# A nanobody against YbgC, side chain by side chain

Our target is YbgC, an acyl-CoA thioester hydrolase. The site we are looking at is a largely hydrophobic surface formed mainly by two loops, with a helix and strands alongside. Every structure and binding effect here is a computed prediction, and nothing has been measured.

The target sequence: MYINRTNIRVRYVETDQMGIVHHSNYYIWFEVGRTEFIKDSGMTYTEIEKEKIMFPVVESGCKYIEGAKYEDKLIIETFIEKLTPAKAIFSYNIIRERDNKILAKGSTTHAFVDSETFRVVNLKKKNPEIWRKLTKLYSPE

The starting nanobody: QLQLVESGGGLVQAGGSMRLSCAASRNVDLAIIGWHRQAPGKQRELVAKIYDGRTSYADSVKGRFTISRDNTKNTVYLQMNSLKVEDTAVYYCAALDLGSLGVYWGQGTQVTVSS

Backbone model:
């Protein structure tokens, strides 16, 4: 199973007056990790959009275990949990670097959509190259 | 059901500006909204889209067109500046409802750019 690991530092703007990260910021971190994961496949979102393909989020969730704080150094682990020609499910761990504690676990479900028709597509048929690059980083179990 | 009605099309001289409107019959905050166009003899193409406050544009219109949303009016706009003859097309508003994955199209509005 391929796992992207991306380092981030909690910024002041992400925290409340107690220095604790508001839970909505975890989804922003999931997006950071997913963007880096896609780059590891040899693609960028810009390149995928030029191919008339979109990956909109159709479902998401997060389990909050412990709050991140201002200036925490975090590791975002990102991997594909499930990949079919019609959808991808990404999973995320947010890990505090200093003690390797998991602070949150997340999930996003993405449809593959043709940006010209807005229809859900079979990615394997519609763009075999993008499909191949994603499958290289997916290890079904 | 979601209904989309475009307005604001017409004739404009090259170098001019025009604003298209897409009125939705209900709230579309949780939808991807796009403007597409179809020039004579060509395939329909995405020109601009807005999703969750983020916008994107086809390379052919970047810097000239701006998509925006007014959720209090359930309306999406396409501001078109520095128009060129090659922008002549029927412009369609489209919505992808992320809950149902249903796709909805307006009937289109003609934009004609004369030299």
């Amino acid at each position: 199973m391929y796992i992207n690991r991306t380092n981030i530092r909690v910024r002041y703007v992400e925290t409340d007056q107690m220095g604790i990260v508001h839970h909505s910021n975890y989804y922003i971190w999931f997006e950071v990790g997913r963007t880096e994961f896609i780059k590891d496949s040899g693609m960028t979102y810009t390149e995928i959009e030029k191919e008339k393909i979109m990956f909109p989020v159709v479902e998401s969730g997060c389990k909050y275990i412990e709050g991140a704080k201002y200036e925490d150094k975090l590791i975002i682990e990102t991997f594909i949990e499930k990949l079919t020609p019609a959808k991808a499910i990404f999973s995320y761990n947010i890990i505090r670097e200093r003690d390797n504690k998991i602070l949150a676990k997340g999930s996003t479900t993405h449809a593959f959509v043709d940006s010209e028709t807005f229809r859900v597509v079979n990615l394997k048929k519609k763009n075999p190259e993008i499909w191949r690059k994603l499958t290289k980083l997916y290890s079904p179990e | 059901q979601l209904q989309l009605v475009e307005s604001g099309g017409g004739l404009v001289q090259a170098g001019g500006s025009m604003r298209l409107s897409c009125a939705a019959s209900r709230n579309v905050d949780l939808a991807i909204i796009g403007w597409h166009r179809q020039a004579p003899g060509k395939q329909r193409e995405l020109v601009a889209k807005i999703y969750d406050g983020r916008t994107s544009y086809a390379d052919s219109v970047k810097g000239r067109f701006t998509i925006s949303r007014d959720n209090t009016k359930n309306t999406v706009y396409l501001q078109m500046n520095s128009l060129k003859v090659e922008d002549t097309a029927v412009y369609y508003c489209a919505a992808l409802d992320l809950g149902s994955l249903g796709v909805y199209w307006g009937q289109g509005t003609q934009v004609t750019v004369s030299s």

Numbering runs sequentially along each chain, with no antibody scheme. One target loop carries Met54 and Pro56, and the other runs from Val113 to Val120. At the outset, nanobody CDR and framework side chains surround target Phe118, while CDR2 forms salt bridges with target Glu31 and Glu49. We compare each mutant with the reference, the best design so far, and mutations are always in the nanobody.

## CDR2 and the surroundings of target Phe118

We begin with Tyr51Leu/Val103Ile, which leaves predicted affinity about the same. In CDR2, Tyr51 only brushes target Val57, and leucine makes no lasting contact. In CDR3, isoleucine rests against target Phe118 and Arg119 just as Val103 does, so its extra carbon seems to add little. We keep the starting design.

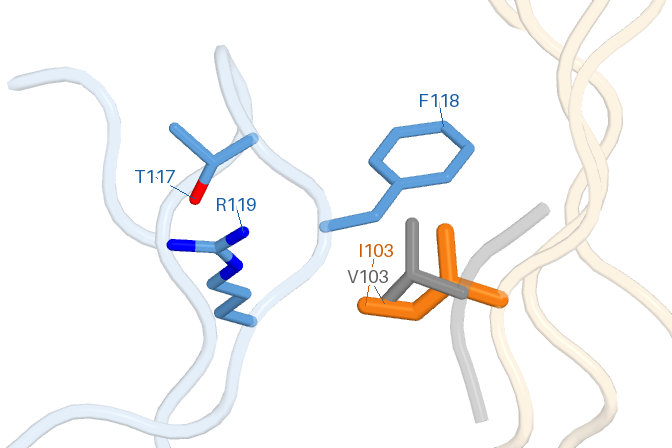
Val103Ile beside target Thr117, Phe118 and Arg119, with the old side chain gray, the new one orange and target residues blue. Here and below, any dashes link polar atoms that lie close in one sampled model; the description keeps to bonds found in a majority of the models.

Tyr51Arg is predicted to be harmless, though no better. Arginine turns the glancing contact with target Val57 into a hydrogen bond to its backbone. The cost of ordering a long, charged side chain may cancel that gain, and the reference stays.

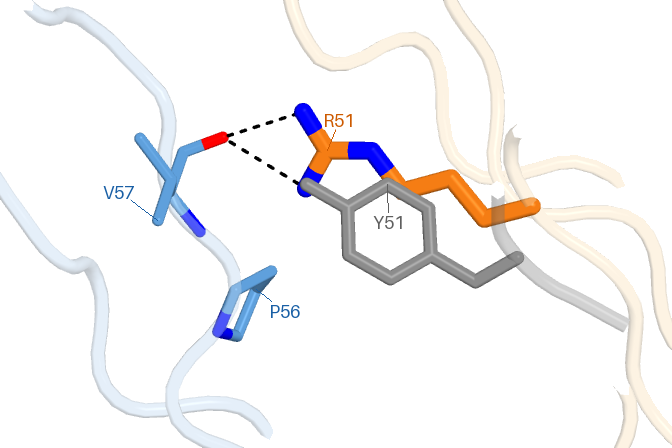
Tyr51Arg near target Pro56 and Val57.

With Ile33Met/Ala94Tyr, the modelled interaction gets much weaker. Ile33 in CDR1 grazes target Phe118, while Ala94, at the base of CDR3, sits against it. Tyrosine may be too bulky for that spot, but the mutant has no reliable bound structure, and we cannot separate the two mutations.

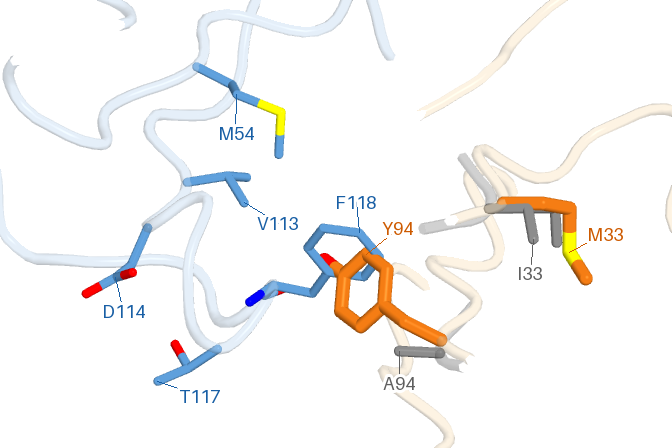
Ile33Met/Ala94Tyr laid onto the reference pose, near target Met54, Val113 and Phe118.

Predicted affinity is also far lower for Tyr51Lys/Val103Leu. Position 51 has already accepted leucine and arginine, so we might suspect position 103, where leucine branches differently from the valine touching target Phe118 and Arg119. Without a dependable model of the complex, that remains a guess.

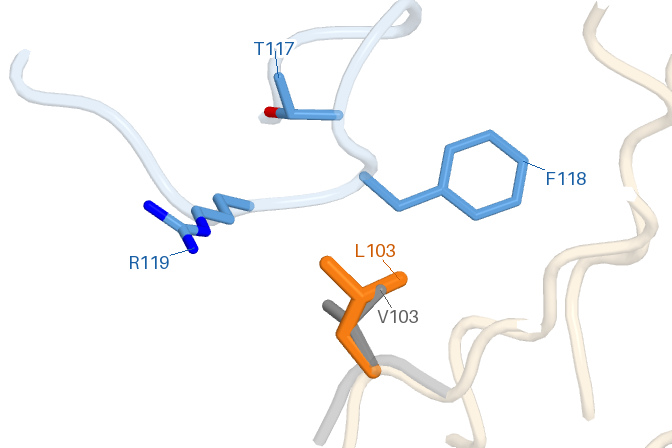
Val103Leu laid onto the reference pose, beside target Thr117, Phe118 and Arg119.

Gly34Asn/Arg54Lys/Ala95Glu is predicted to be very harmful. Gly34 in CDR1 and Ala95 in CDR3 lie at the fringe of target Phe118, and Arg54 in CDR2 pairs with target Glu31. Lysine keeps the positive charge, so crowding by the other two larger, polar replacements is plausible, although their contacts cannot be established.

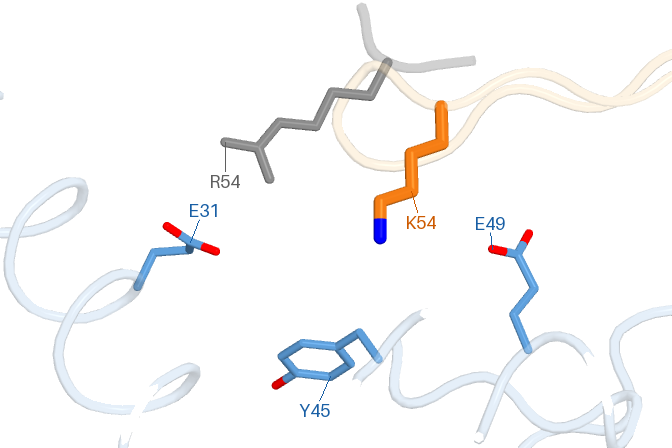
Arg54Lys with target Glu31, Tyr45 and Glu49.

For Tyr51Phe/Arg54Glu/Thr55Pro, predicted affinity decreases sharply. Tyr51 loses its hydroxyl, and the salt bridge partner of target Glu31 becomes an acid. Thr55 has no lasting target contact, but proline could distort the CDR2 backbone. The mutant cannot be placed reliably, so the cause stays open.

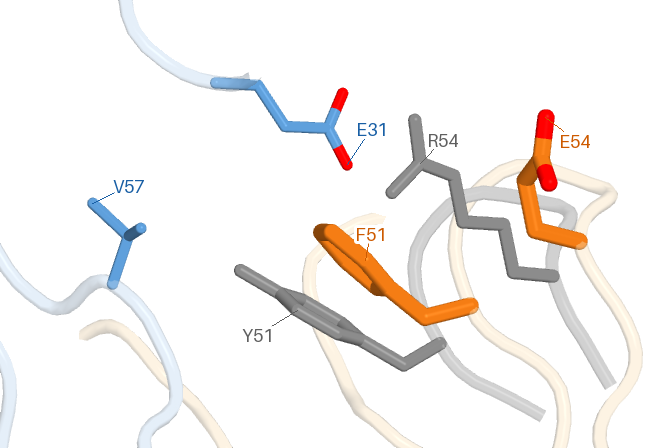
Tyr51Phe/Arg54Glu with target Glu31 and Val57.

Ile32Val/Tyr51Arg/Leu96Ile is predicted to impair binding severely. In the reference, Ile32 of CDR1 meets target Pro56 and Phe118, and Leu96 of CDR3 meets target Val113 and Phe118. The new arrangement is uncertain, but Tyr51Arg alone is neutral, which points toward one or both of the hydrophobic swaps.

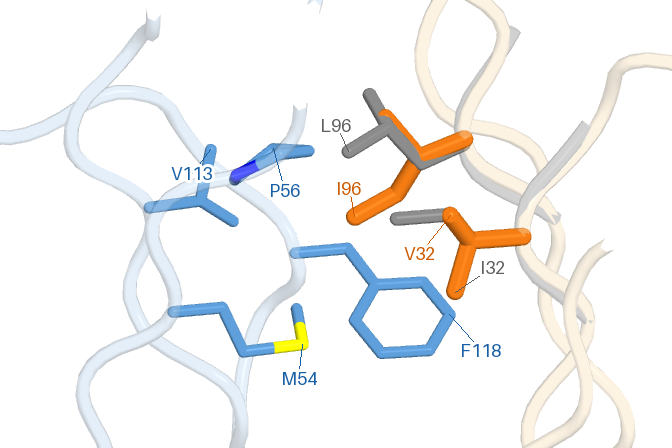
Ile32Val/Leu96Ile laid onto the reference pose, among target Met54, Pro56, Val113 and Phe118.

Ile32Met/Leu101His/Val103Tyr makes the modelled interaction far weaker. It replaces two compact, branched neighbours of target Phe118 with a flexible chain and a large ring, and puts polar histidine where Leu101 of CDR3 touches target Val120. Any of these could disturb the packing, and no credible complex emerges to tell us which.

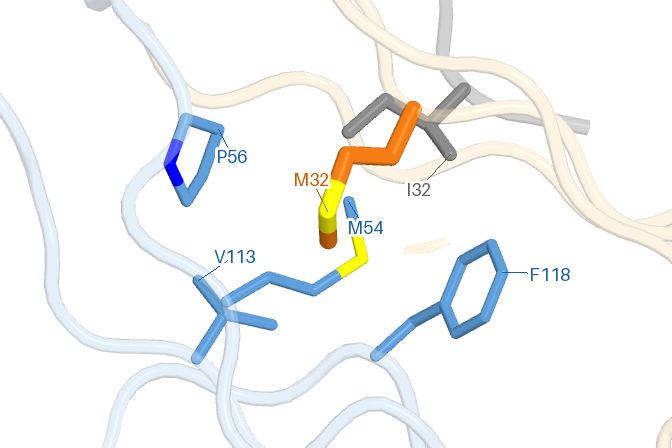
Ile32Met among target Met54, Pro56, Val113 and Phe118.

With Arg54Asn, predicted affinity is essentially unchanged. The salt bridge to target Glu31 disappears, and asparagine finds no steady partner. That bridge apparently contributes little, as often happens when water competes for both charges. Our reference is still the starting design.

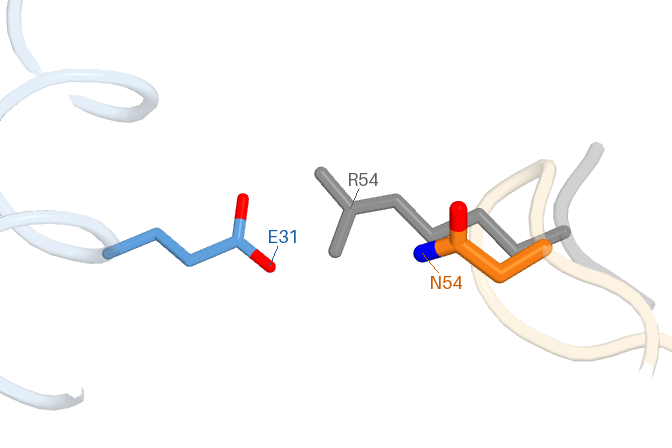
Arg54Asn and target Glu31.

## CDR1 and its neighbours across the two target loops

Next comes Ile32Val/Leu33 in place of Ile33, that is, Ile32Val/Ile33Leu, and predicted affinity increases. The smaller Val32 keeps target Phe118 and trades target Pro56 for Met54, while residue 33 still only skims Phe118. Nanobody Tyr51 now also leans on target Met54, suggesting a small resettling that outweighs the approach of nanobody Asp52 to the like-charged target Glu31. We carry both mutations forward as the new reference.

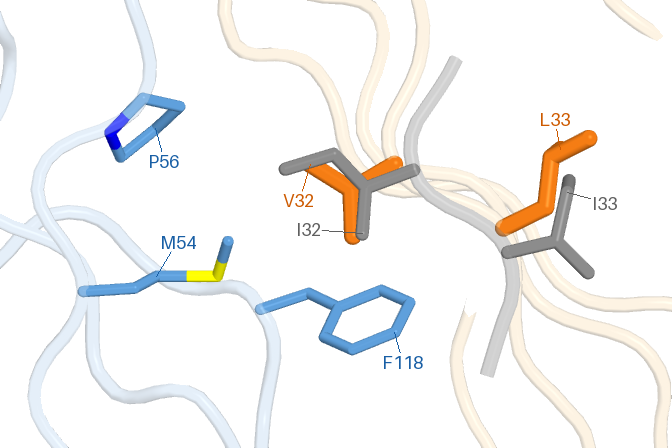
Ile32Val/Ile33Leu with target Met54, Pro56 and Phe118.

Leu96Ile on its own lowers predicted affinity greatly. Leucine lies against target Val113 and Phe118, whereas the isoleucine mutant has no trustworthy binding geometry. These side chains are isomers, so shape is the likely issue, with a branch next to the backbone fitting poorly here. This mutation could also account for the earlier triple mutant that contains it.

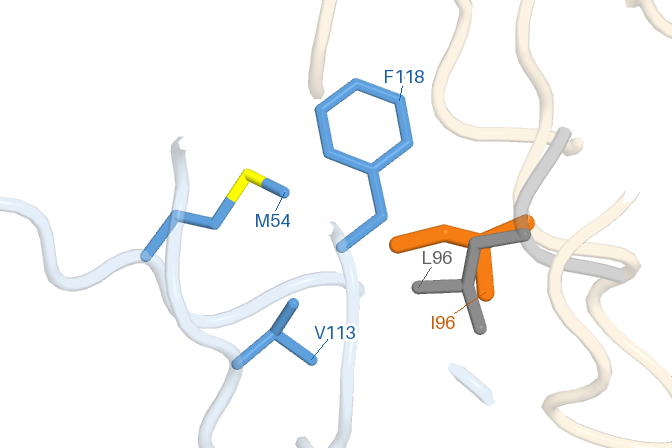
Leu96Ile beside target Met54, Val113 and Phe118.

Val103Met is predicted to be harmless, with no gain to carry forward. Methionine keeps the contact with target Phe118 and gives up the one with target Arg119, which suggests that the aromatic ring is the more important partner.

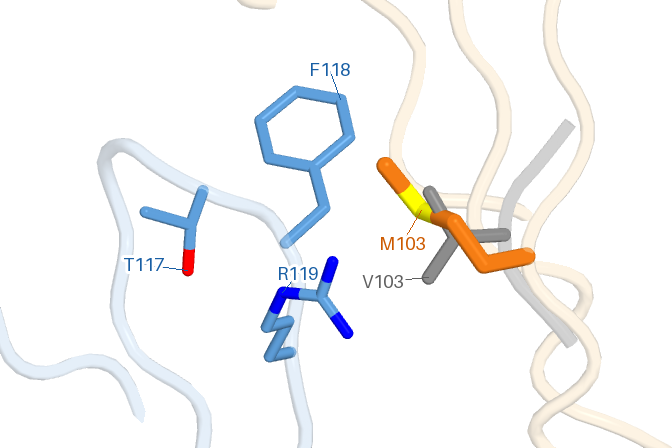
Val103Met beside target Thr117, Phe118 and Arg119.

The modelled interaction for Val32Ile/Leu33Trp/Arg54Glu gets weaker. Ile32 regains target Pro56, and Trp33, for all its size, hardly reaches target Phe118. Glu54 now sits near target Glu31, while nanobody Leu46 and Tyr51 lose their packing against target Glu116 and Met54, respectively. Charge repulsion and looser packing could both contribute.

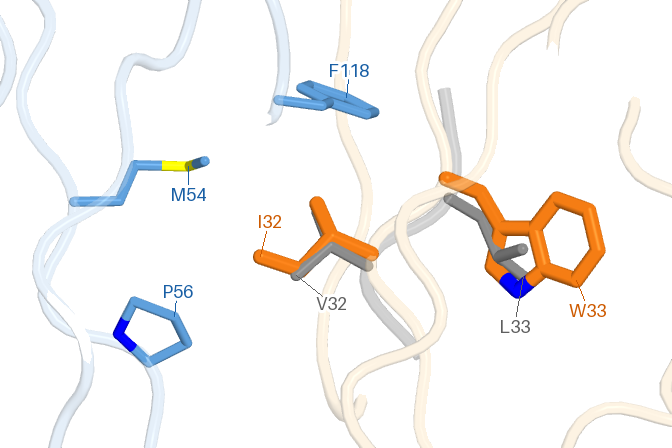
Val32Ile/Leu33Trp with target Met54, Pro56 and Phe118.

Tyr51Trp/Ser56Ala/Ala95Val is predicted to be harmful. In the current reference, Tyr51 lies against target Met54 and Pro56 and hydrogen bonds to the backbone of target Val57. Tryptophan retains only the Pro56 contact. Ser56 of CDR2 loses its light touch on target Glu49, and residue 95 stays marginal to target Phe118. Losing the tyrosine is a reasonable explanation, though this mutant does not isolate it.

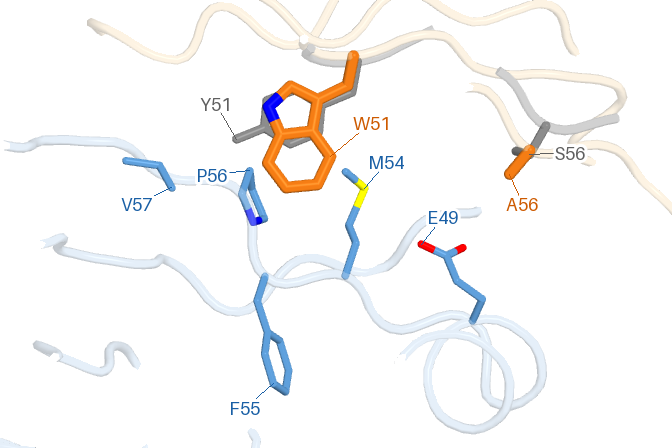
Tyr51Trp/Ser56Ala near target Glu49, Met54, Pro56 and Val57.

## CDR3, CDR1 and the surface from target Val58 to Phe118

With Leu101Phe, predicted affinity is lower. The ring keeps leucine's contact with target Val120 and reaches target Val58 and Ala111 on the strands, and nanobody Asp52 is no longer close to target Glu31. All of that looks favorable, so the contacts do not explain the result. We keep leucine.

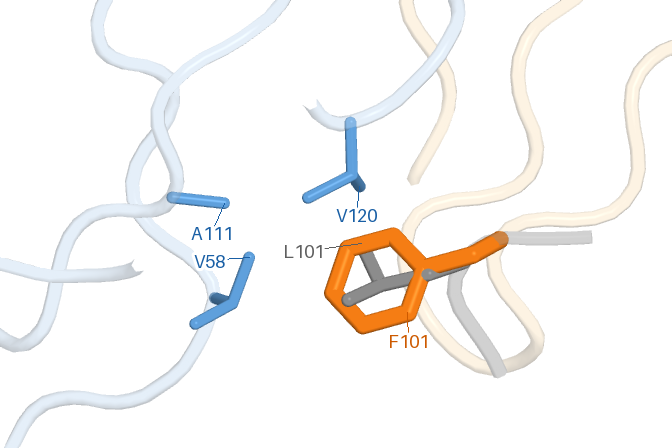
Leu101Phe with target Val58, Ala111 and Val120.

Lys49Val/Arg54Tyr/Val103Trp brings a steep decrease in predicted affinity. The long Lys49 side chain in CDR2 lies along target Met54 and Phe118, and valine may fall short of them. Tryptophan at 103 may crowd target Phe118, while Tyr54 cannot form the salt bridge to target Glu31. With no convincing bound model, we cannot apportion the loss.

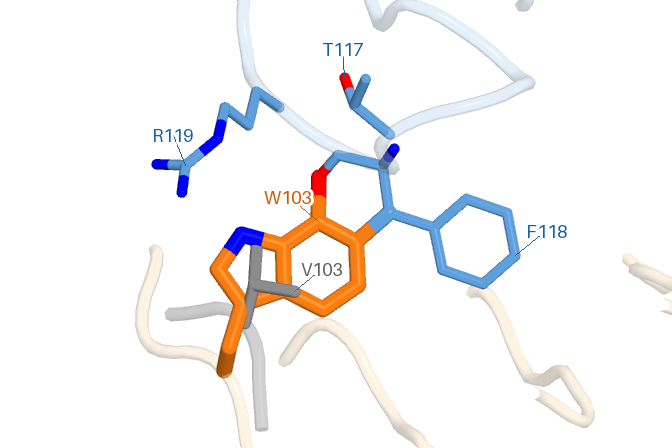
Val103Trp beside target Thr117, Phe118 and Arg119.

Ala31Pro/Leu96Phe/Leu98Val is predicted to improve binding. In CDR1, Pro31 meets target Pro56, where alanine has no steady contact. In CDR3, Phe96 leaves target Phe118 and spreads over target Pro56, Val58, Val113 and Val120, while residue 98 moves from target Pro56 to Val58. A broad ring seems well suited to this aliphatic patch, though the credit belongs to the mutations as a set.

Their neighbours adjust too. Nanobody Lys49 gains a hydrogen bond to the backbone of target Ser115. Tyr51 shifts its hydrogen bond from the backbone of target Val57 to that of Phe55, and touches target Glu49. Nanobody Leu101 releases target Val120, and Asp52 moves clear of target Glu31. This mutant becomes the reference.

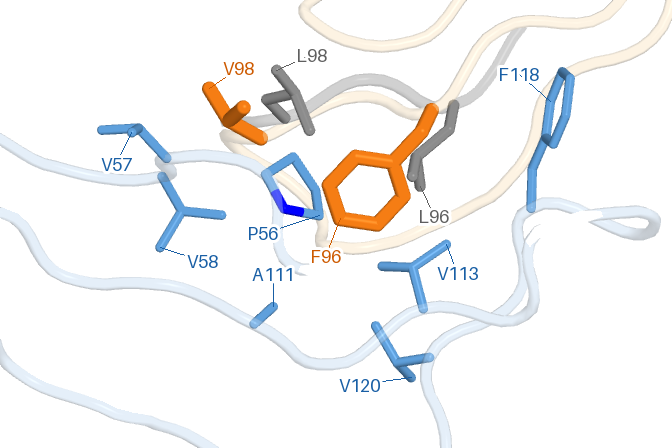
Leu96Phe/Leu98Val among target Pro56, Val58, Val113, Phe118 and Val120.

Leu33Ile restores the starting residue, and the modelled interaction gets stronger. Either side chain only grazes target Phe118, and nanobody Tyr51 loses its contact with target Glu49, so the contacts offer no clear reason. Isoleucine may support the base of CDR1 better. We keep it, and the result hints that Val32 drives the earlier paired gain, although the background differs.

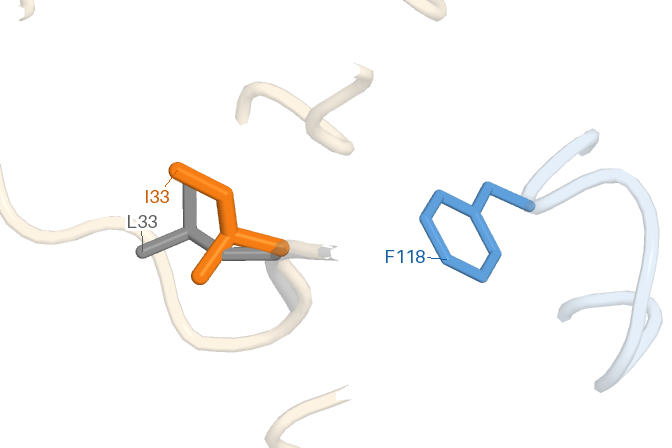
Leu33Ile beside target Phe118.

## The whole interface

That mutant is the best design overall. It differs from the start by Ala31Pro/Ile32Val/Leu96Phe/Leu98Val, its predicted affinity is far higher, and its interface is modelled with confidence.

Its sequence: QLQLVESGGGLVQAGGSMRLSCAASRNVDLPVIGWHRQAPGKQRELVAKIYDGRTSYADSVKGRFTISRDNTKNTVYLQMNSLKVEDTAVYYCAAFDVGSLGVYWGQGTQVTVSS

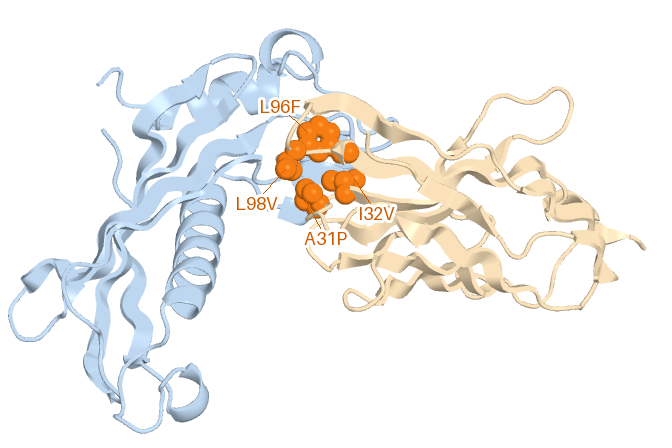
The final complex, with the target pale blue, the nanobody pale orange and side chains that differ from the start as orange spheres.

So what does this target want? The predictions favor a close-fitting hydrophobic collar around target Phe118, built from nanobody Val32, Leu46, Ala94 and Val103, together with His36 and Lys49. Those last two also hydrogen bond to the target backbone, and Lys49 pairs with target Glu49. Over target Pro56 and Val58, the favored combination is an aromatic ring at 96 with nonpolar Pro31, Val98 and Leu101. Tyrosine at 51 supplies both packing and a backbone hydrogen bond, and isoleucine is preferred to leucine at 33.

The predictions argue against isoleucine at 96 and phenylalanine at 101. Less certainly, because the evidence comes from combined mutations, they disfavor large rings at 94 or 103 and an acid at 54, although the salt bridge there appears dispensable. At this site, they reward hydrophobic side chains of the fitting shape, and extra bulk alone is no guide to higher predicted affinity.